# Fitting a nanobody to the helical face of ClpS

How can one binder cover oily side chains while accommodating the charges beside them? This site on the ATP-dependent Clp protease adapter protein ClpS, from Helicobacter pylori, poses that problem. A helix displays aliphatic and aromatic groups among acidic and basic ones, and a neighbouring strand offers backbone hydrogen bonds.

Target sequence: MKMHQIPTPTMSQVIMLNDSITTAEFMVSALRDFFDKPLEEAQKLMLSIHRDGDGVCGVYPYEIAIYKAVCVRDKARARFPLRLMVQEVK

Starting nanobody: QLQLVESGGGLVQAGGSMRLSCAASGSIINYVMGWHRQAPGKQRELVAAIYGGKTYYDDSVKGRFTISRDNTKNTVYLQMNSLKVEDTAVYYCARVEVVGGLLSDYWGQGTQVTVSS

A model of the two together, with the target as the first chain:
């Protein structure tokens, strides 16, 4: 059954995982371009991801979260092994 | 098992147009679908992606390529206009889902696009 009314969306967080190859520059550009972070916030989040091993890029309805995660991963894939996760927020 | 079959590739003159199709054996409605390409000696790169009403395009193809889909035929399209020699590549269709929080891809076999000057 298809839903055509505004449902209660399943909210998901997009998590960016640190690695030793993906550059800070790429991570900051992705946070700005796909997760709408201002430059200063993107830089702070990038440093947090580097320090902590991962970080939350944003929280969105599932379909938006997966779209953003896929686009970033696929843009990175030619150069970097960047991984992103999509996890439901309970 | 999901199958993705690309078609529509071939030889085309620079400045020409071509439409690629990706027929899926299952639903595409609630998945991110994408077109990627791989030129000789290069890594596979994202060209365009579609989810619902949202589309993404690589800067090298913006304004020239259009991704679209027909949910009743479970088919994704890539309309390529104003083709350039640098667009020459094998074009792959992908469907992406989440497994254990991570992204898992299904790929087609690819279709060759050759743009001659």
């Amino acid at each position: 059954m298809k839903m055509h009314q505004i449902p209660t969306p399943t909210m998901s967080q997009v998590i960016m995982l640190n690695d030793s190859i993906t550059t800070a520059e790429f991570m900051v550009s992705a946070l700005r371009d796909f997760f709408d972070k201002p430059l200063e916030e993107a830089q702070k989040l990038m440093l947090s991801i580097h320090r902590d091993g991962d970080g939350v890029c944003g929280v969105y309805p599932y379909e938006i979260a997966i779209y953003k995660a896929v686009c970033v991963r696929d843009k990175a894939r030619a150069r970097f092994p960047l991984r992103l996760m999509v996890q439901e927020v309970k | 098992q999901l199958q993705l079959v690309e078609s529509g590739g071939g030889l085309v003159q620079a400045g020409g147009s071509m439409r690629l199709s990706c027929a899926a054996s299952g639903s595409i409605i609630n998945y991110v679908m994408g077109w990627h390409r791989q030129a000789p000696g290069k890594q596979r790169e994202l060209v365009a992606a579609i989810y619902g009403g949202k589309t993404y395009y690589d800067d090298s193809v913006k304004g020239r390529f259009t991704i679209s889909r027909d949910n009743t035929k479970n088919t994704v399209y890539l309309q390529m206009n104003s083709l350039k020699v640098e667009d020459t590549a094998v074009y792959y269709c992908a469907r992406v889902e989440v497994v254990g929080g991570l992204l898992s891809d299904y790929w087609g076999q690819g279709t060759q696009v050759t743009v001659s000057s």

All structures and outcomes here are model predictions, not experimental findings. Residues are numbered sequentially along each chain, without an antibody numbering scheme. Substitutions are always in the binder, and each design is built on and compared with the best so far, called the reference.

## CDR2 and the target's exposed tyrosine

What follows from T to I at position 55, in CDR2?

Prediction: Predicted affinity increases, and this design becomes the reference. Both residues hydrogen-bond to target Y67 through their backbone, while binder K54 loses its contact with target I64. Isoleucine keeps threonine's branching without its hydroxyl, but the contacts do not explain the gain.

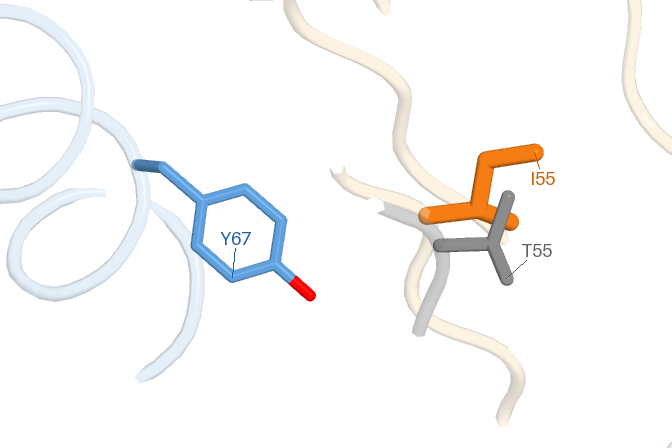
T to I at position 55, with the old side chain in gray, the new one in orange and target Y67 in blue. Here and below, any dashes link polar atoms that lie close in one sampled model; the text counts only contacts that most of the models share.

## The CDR loops across the helix and strand

What happens with N to I at position 30, in CDR1, and G to F at position 101, in CDR3?

Prediction: The pair is predicted to be harmless but no help, so the reference stays. Position 30 makes no lasting target contact either way. F101 keeps glycine's backbone hydrogen bond with target V86 and adds packing against target M85 and Q87. Covering more of the strand brings no net benefit here.

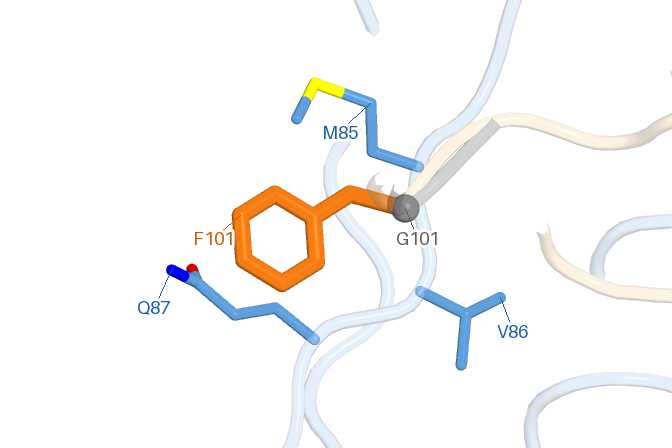
G to F at position 101, beside target M85, V86 and Q87.

How does the binder fare with N to M at position 30, Y to V at position 56 in CDR2, and D to Y at position 105 in CDR3?

Prediction: It is predicted to bind more weakly, and the substitutions are dropped. M30 newly reaches target E63. Binder Y56 lies against target F34, Y67, C71 and K75, whereas the smaller valine touches only C71. Y105 packs and hydrogen-bonds around target D74 and R77 but gives up aspartate's salt bridges to target R73 and R77. Lost aromatic coverage or lost charge pairing could each be responsible.

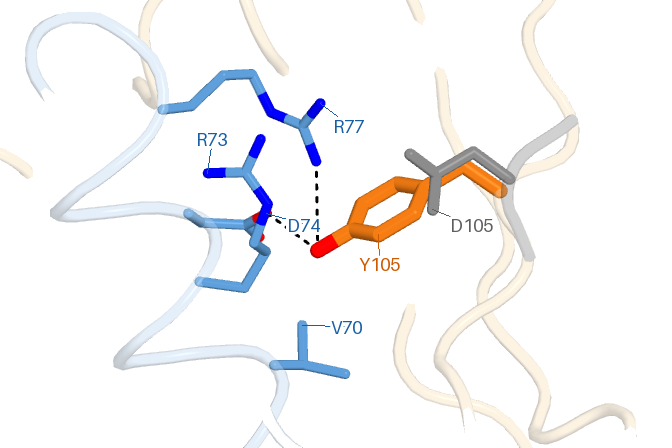
D to Y at position 105, with target V70, R73, D74 and R77.

What about Y to M at position 56, with V to L at position 96 and D to W at position 105 in CDR3?

Prediction: This design scores far below the reference and is set aside. In the reference, Y56 covers the patch around target Y67, V96 meets target V70, and D105 pairs with the target's arginines. The new binder cannot be placed reliably, so its contacts are unknown. Removing the tyrosine and aspartate again is a plausible cause, though L96 may contribute.

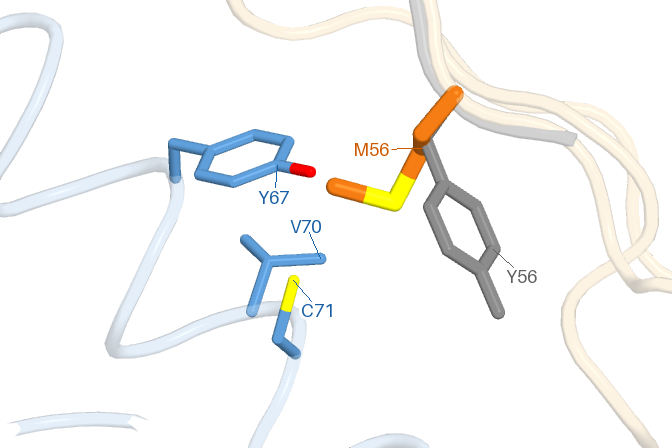
Y to M at position 56, with the old binder laid onto the new pose near target Y67, V70 and C71.

What is the effect of I to M at position 55 and G to W at position 101?

Prediction: Predicted affinity is about level, and neither is kept. M55 preserves the backbone hydrogen bond to target Y67. W101, like phenylalanine, rests on target M85 and Q87 while keeping the bond to target V86. Because these hydrogen bonds use the main chain, they may tolerate quite different side chains.

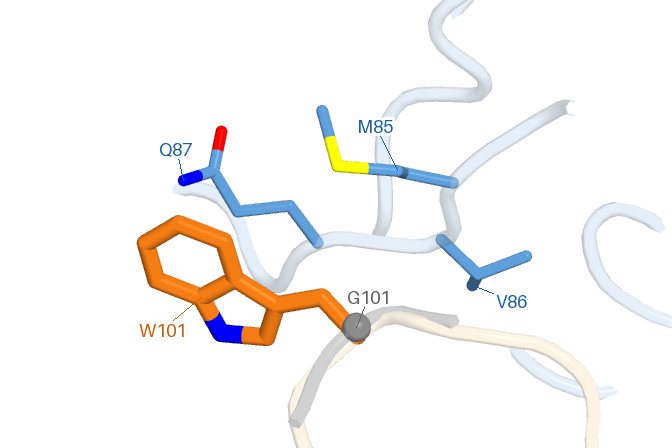
G to W at position 101, alongside target M85, V86 and Q87.

Where do N to K at position 30 and V to I at position 99, in CDR3, leave the design?

Prediction: It scores alongside the reference, which stays. Neither position holds a steady target contact before or after. The backbone hydrogen bonds from binder I55 and Y56 to target Y67 disappear, suggesting that they are not essential.

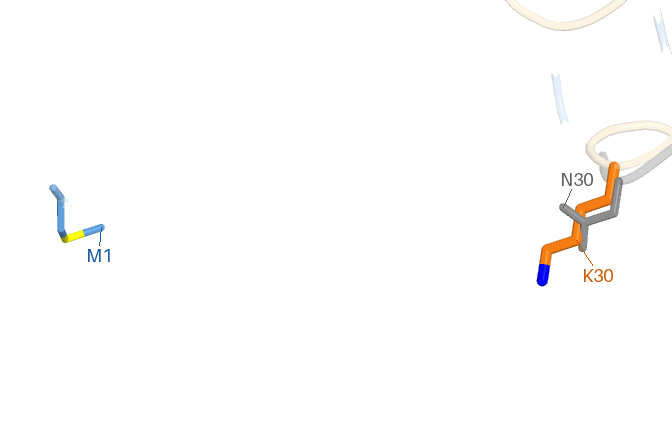
N to K at position 30, shown with target M1.

## CDR2 at the start of the helix

What comes of I to V at position 28, in CDR1, and K to L at position 54, in CDR2?

Prediction: The pair is expected to enhance affinity, and both enter the reference. Position 28 has no stable target contact in either form. Where K54 touches only target Y67, L54 also meets target I64. Leucine plausibly fits this nonpolar patch, but its effect cannot be separated from that of V28.

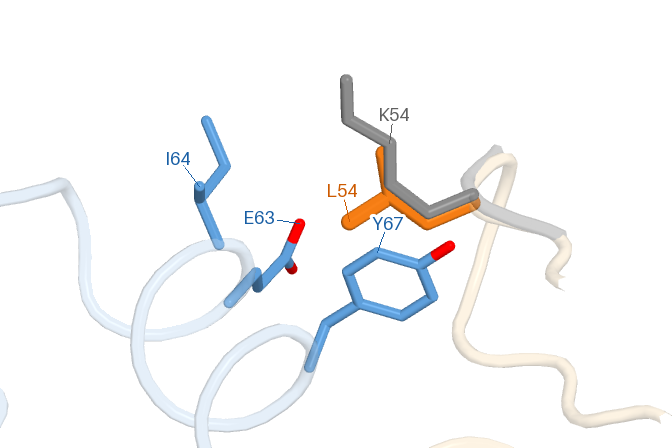
K to L at position 54, near target E63, I64 and Y67.

How does L to F at position 54 compare?

Prediction: Predicted affinity decreases, so leucine remains. Phenylalanine touches the same target residues, I64 and Y67, so the contacts alone give no reason. Its larger, rigid ring may fit less comfortably.

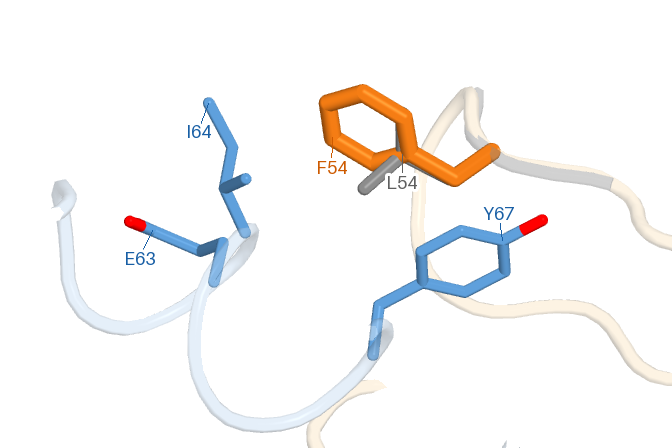
L to F at position 54, with target E63, I64 and Y67.

And L to E at position 54?

Prediction: This substitution is predicted to be harmless, though it is not adopted. Glutamate also lies against target I64 and Y67, presumably through its methylene groups. Since a charged residue matches leucine and phenylalanine falls short, size and shape seem to matter more here than oiliness.

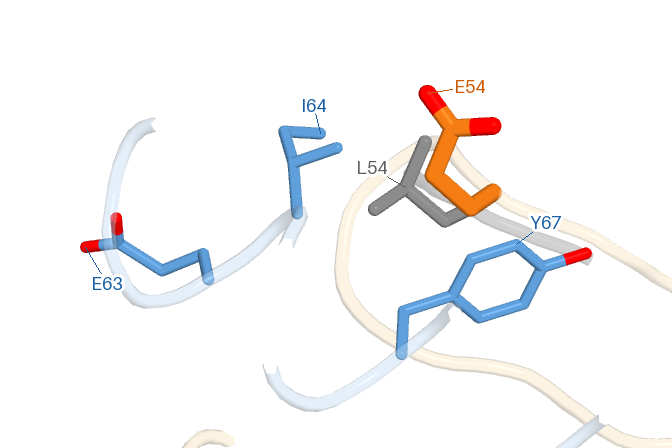
L to E at position 54, beside target E63, I64 and Y67.

## CDR3 between the helix and strand

What results from V to M at position 98, L to E at position 103 and D to V at position 105, all in CDR3?

Prediction: Together they are expected to reduce affinity, and the reference stands. Position 98 shifts from target I66 to A69 and V70. E103 takes over the salt bridges to target R73 and R77 but loses leucine's packing on target A69 and V70, while V105 only grazes R77. Relocating the charge may fail to repay the loss of leucine on a nonpolar surface, although no substitution is isolated.

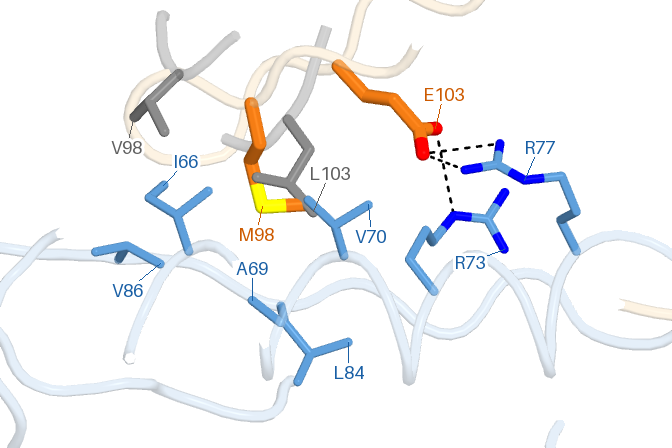
V to M at position 98 and L to E at position 103, among target I66, A69, V70, R73 and R77.

What does G to R at position 101 do?

Prediction: Expected affinity hardly moves, and glycine stays. Arginine keeps the backbone bond with target V86, lies along target M85 and Q87, and adds a hydrogen bond to Q87. As with the aromatic residues, extra contact brings no evident reward, perhaps because this edge is exposed to water.

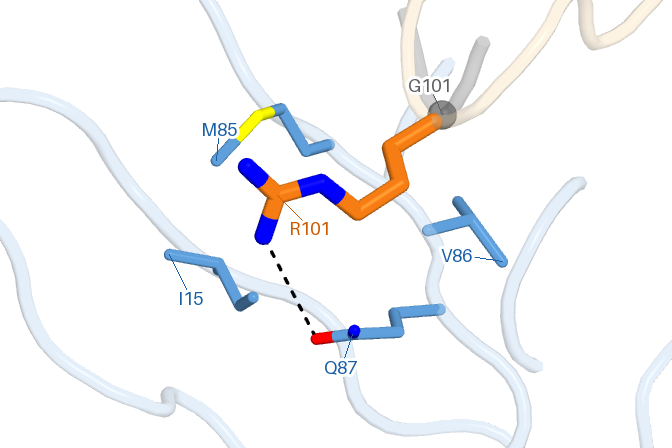
G to R at position 101, with target I15, M85, V86 and Q87.

How do I to T at position 55, L to G at position 102 and L to F at position 103 combine?

Prediction: The design scores about even with the reference and is not carried forward. T55 keeps the backbone bond to target Y67, and G102 gives up leucine's contact with target M85. F103 retains packing on target A69, V70 and R73 and adds I66. Since isoleucine earlier scores above threonine at position 55, gains and losses may be cancelling.

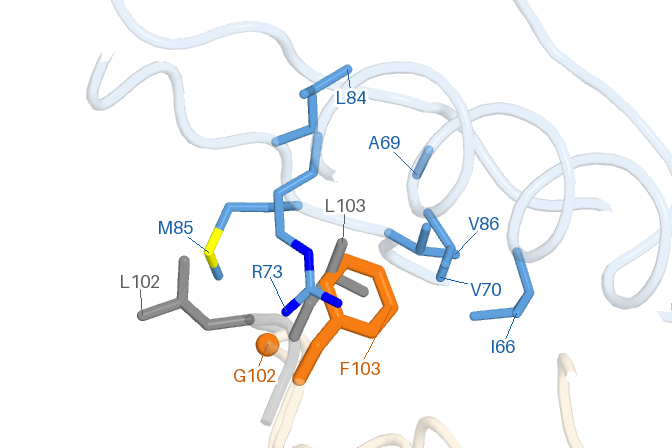
L to F at position 103 and L to G at position 102, near target I66, A69, V70, R73 and M85.

What happens with L to V at position 54 and V to L at position 98?

Prediction: The pair is predicted to be very harmful and is discarded. The shorter V54 keeps target Y67 but loses I64. L98 extends from target I66 to Y62 and V86, while binder Y51 gains target Y62 and loses Y67. The larger residue at 98 may shift the binder's seating, but the contacts do not clearly account for so large a drop.

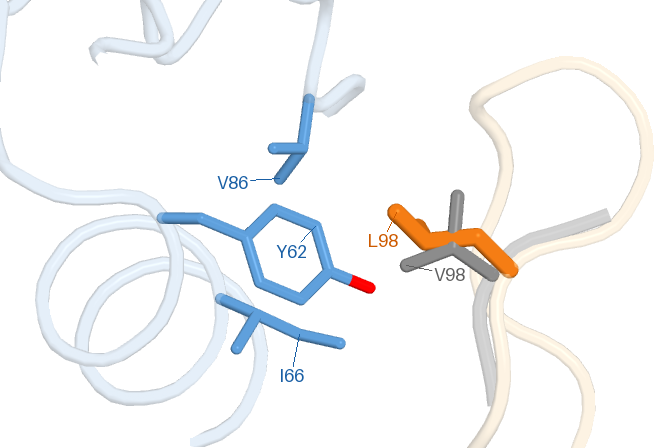
V to L at position 98, with target Y62, I66 and V86.

What follows from I to S at position 29 and N to K at position 30, in CDR1, with V to T at position 96?

Prediction: The design is predicted to bind slightly more tightly and becomes the reference. Positions 29 and 30 make no persistent target contact before or after. T96, similar in shape to valine, still rests on target V70, and binder V98 gains contact with target V86. The small improvement cannot be assigned to any one substitution.

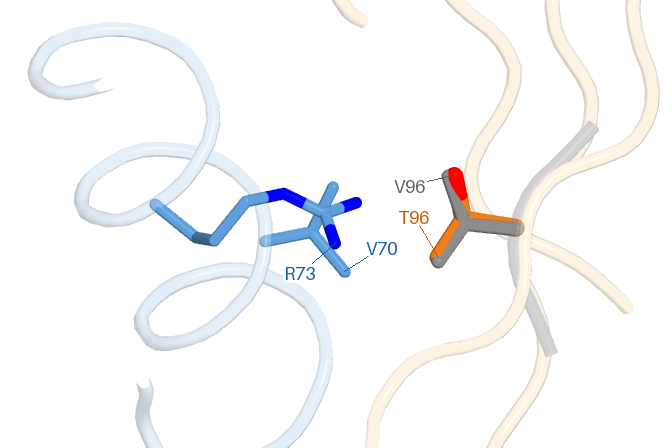
V to T at position 96, beside target V70 and R73.

## The whole interface

The best design overall carries V28, S29, K30, L54, I55 and T96. It scores far above the starting nanobody, and its interface is modelled with confidence.

Final sequence: QLQLVESGGGLVQAGGSMRLSCAASGSVSKYVMGWHRQAPGKQRELVAAIYGGLIYYDDSVKGRFTISRDNTKNTVYLQMNSLKVEDTAVYYCARTEVVGGLLSDYWGQGTQVTVSS

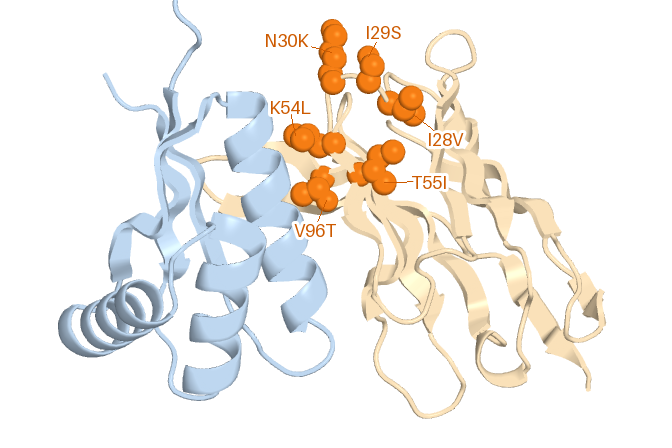
The final complex, with the target in pale blue, the binder in pale orange and side chains that differ from the start as orange spheres.

The predictions favor a binder that covers the helix's nonpolar face and pairs with its arginines. In CDR2, that means aromatic Y51 and Y56 around target Y67, isoleucine at 55, and leucine or glutamate at 54 reaching target I64. In CDR3, it means compact residues at 96 and 98, a hydrophobic residue at 103 over target A69 and V70, and aspartate at 105 facing target R73 and R77. Position 101 bonds to the strand through its backbone and gains nothing evident from a larger side chain.

The predictions disfavor phenylalanine at 54. With less certainty about the individual causes, they also disfavor replacing binder Y56 and D105, moving the negative charge from 105 to 103, and enlarging 98 while shortening 54.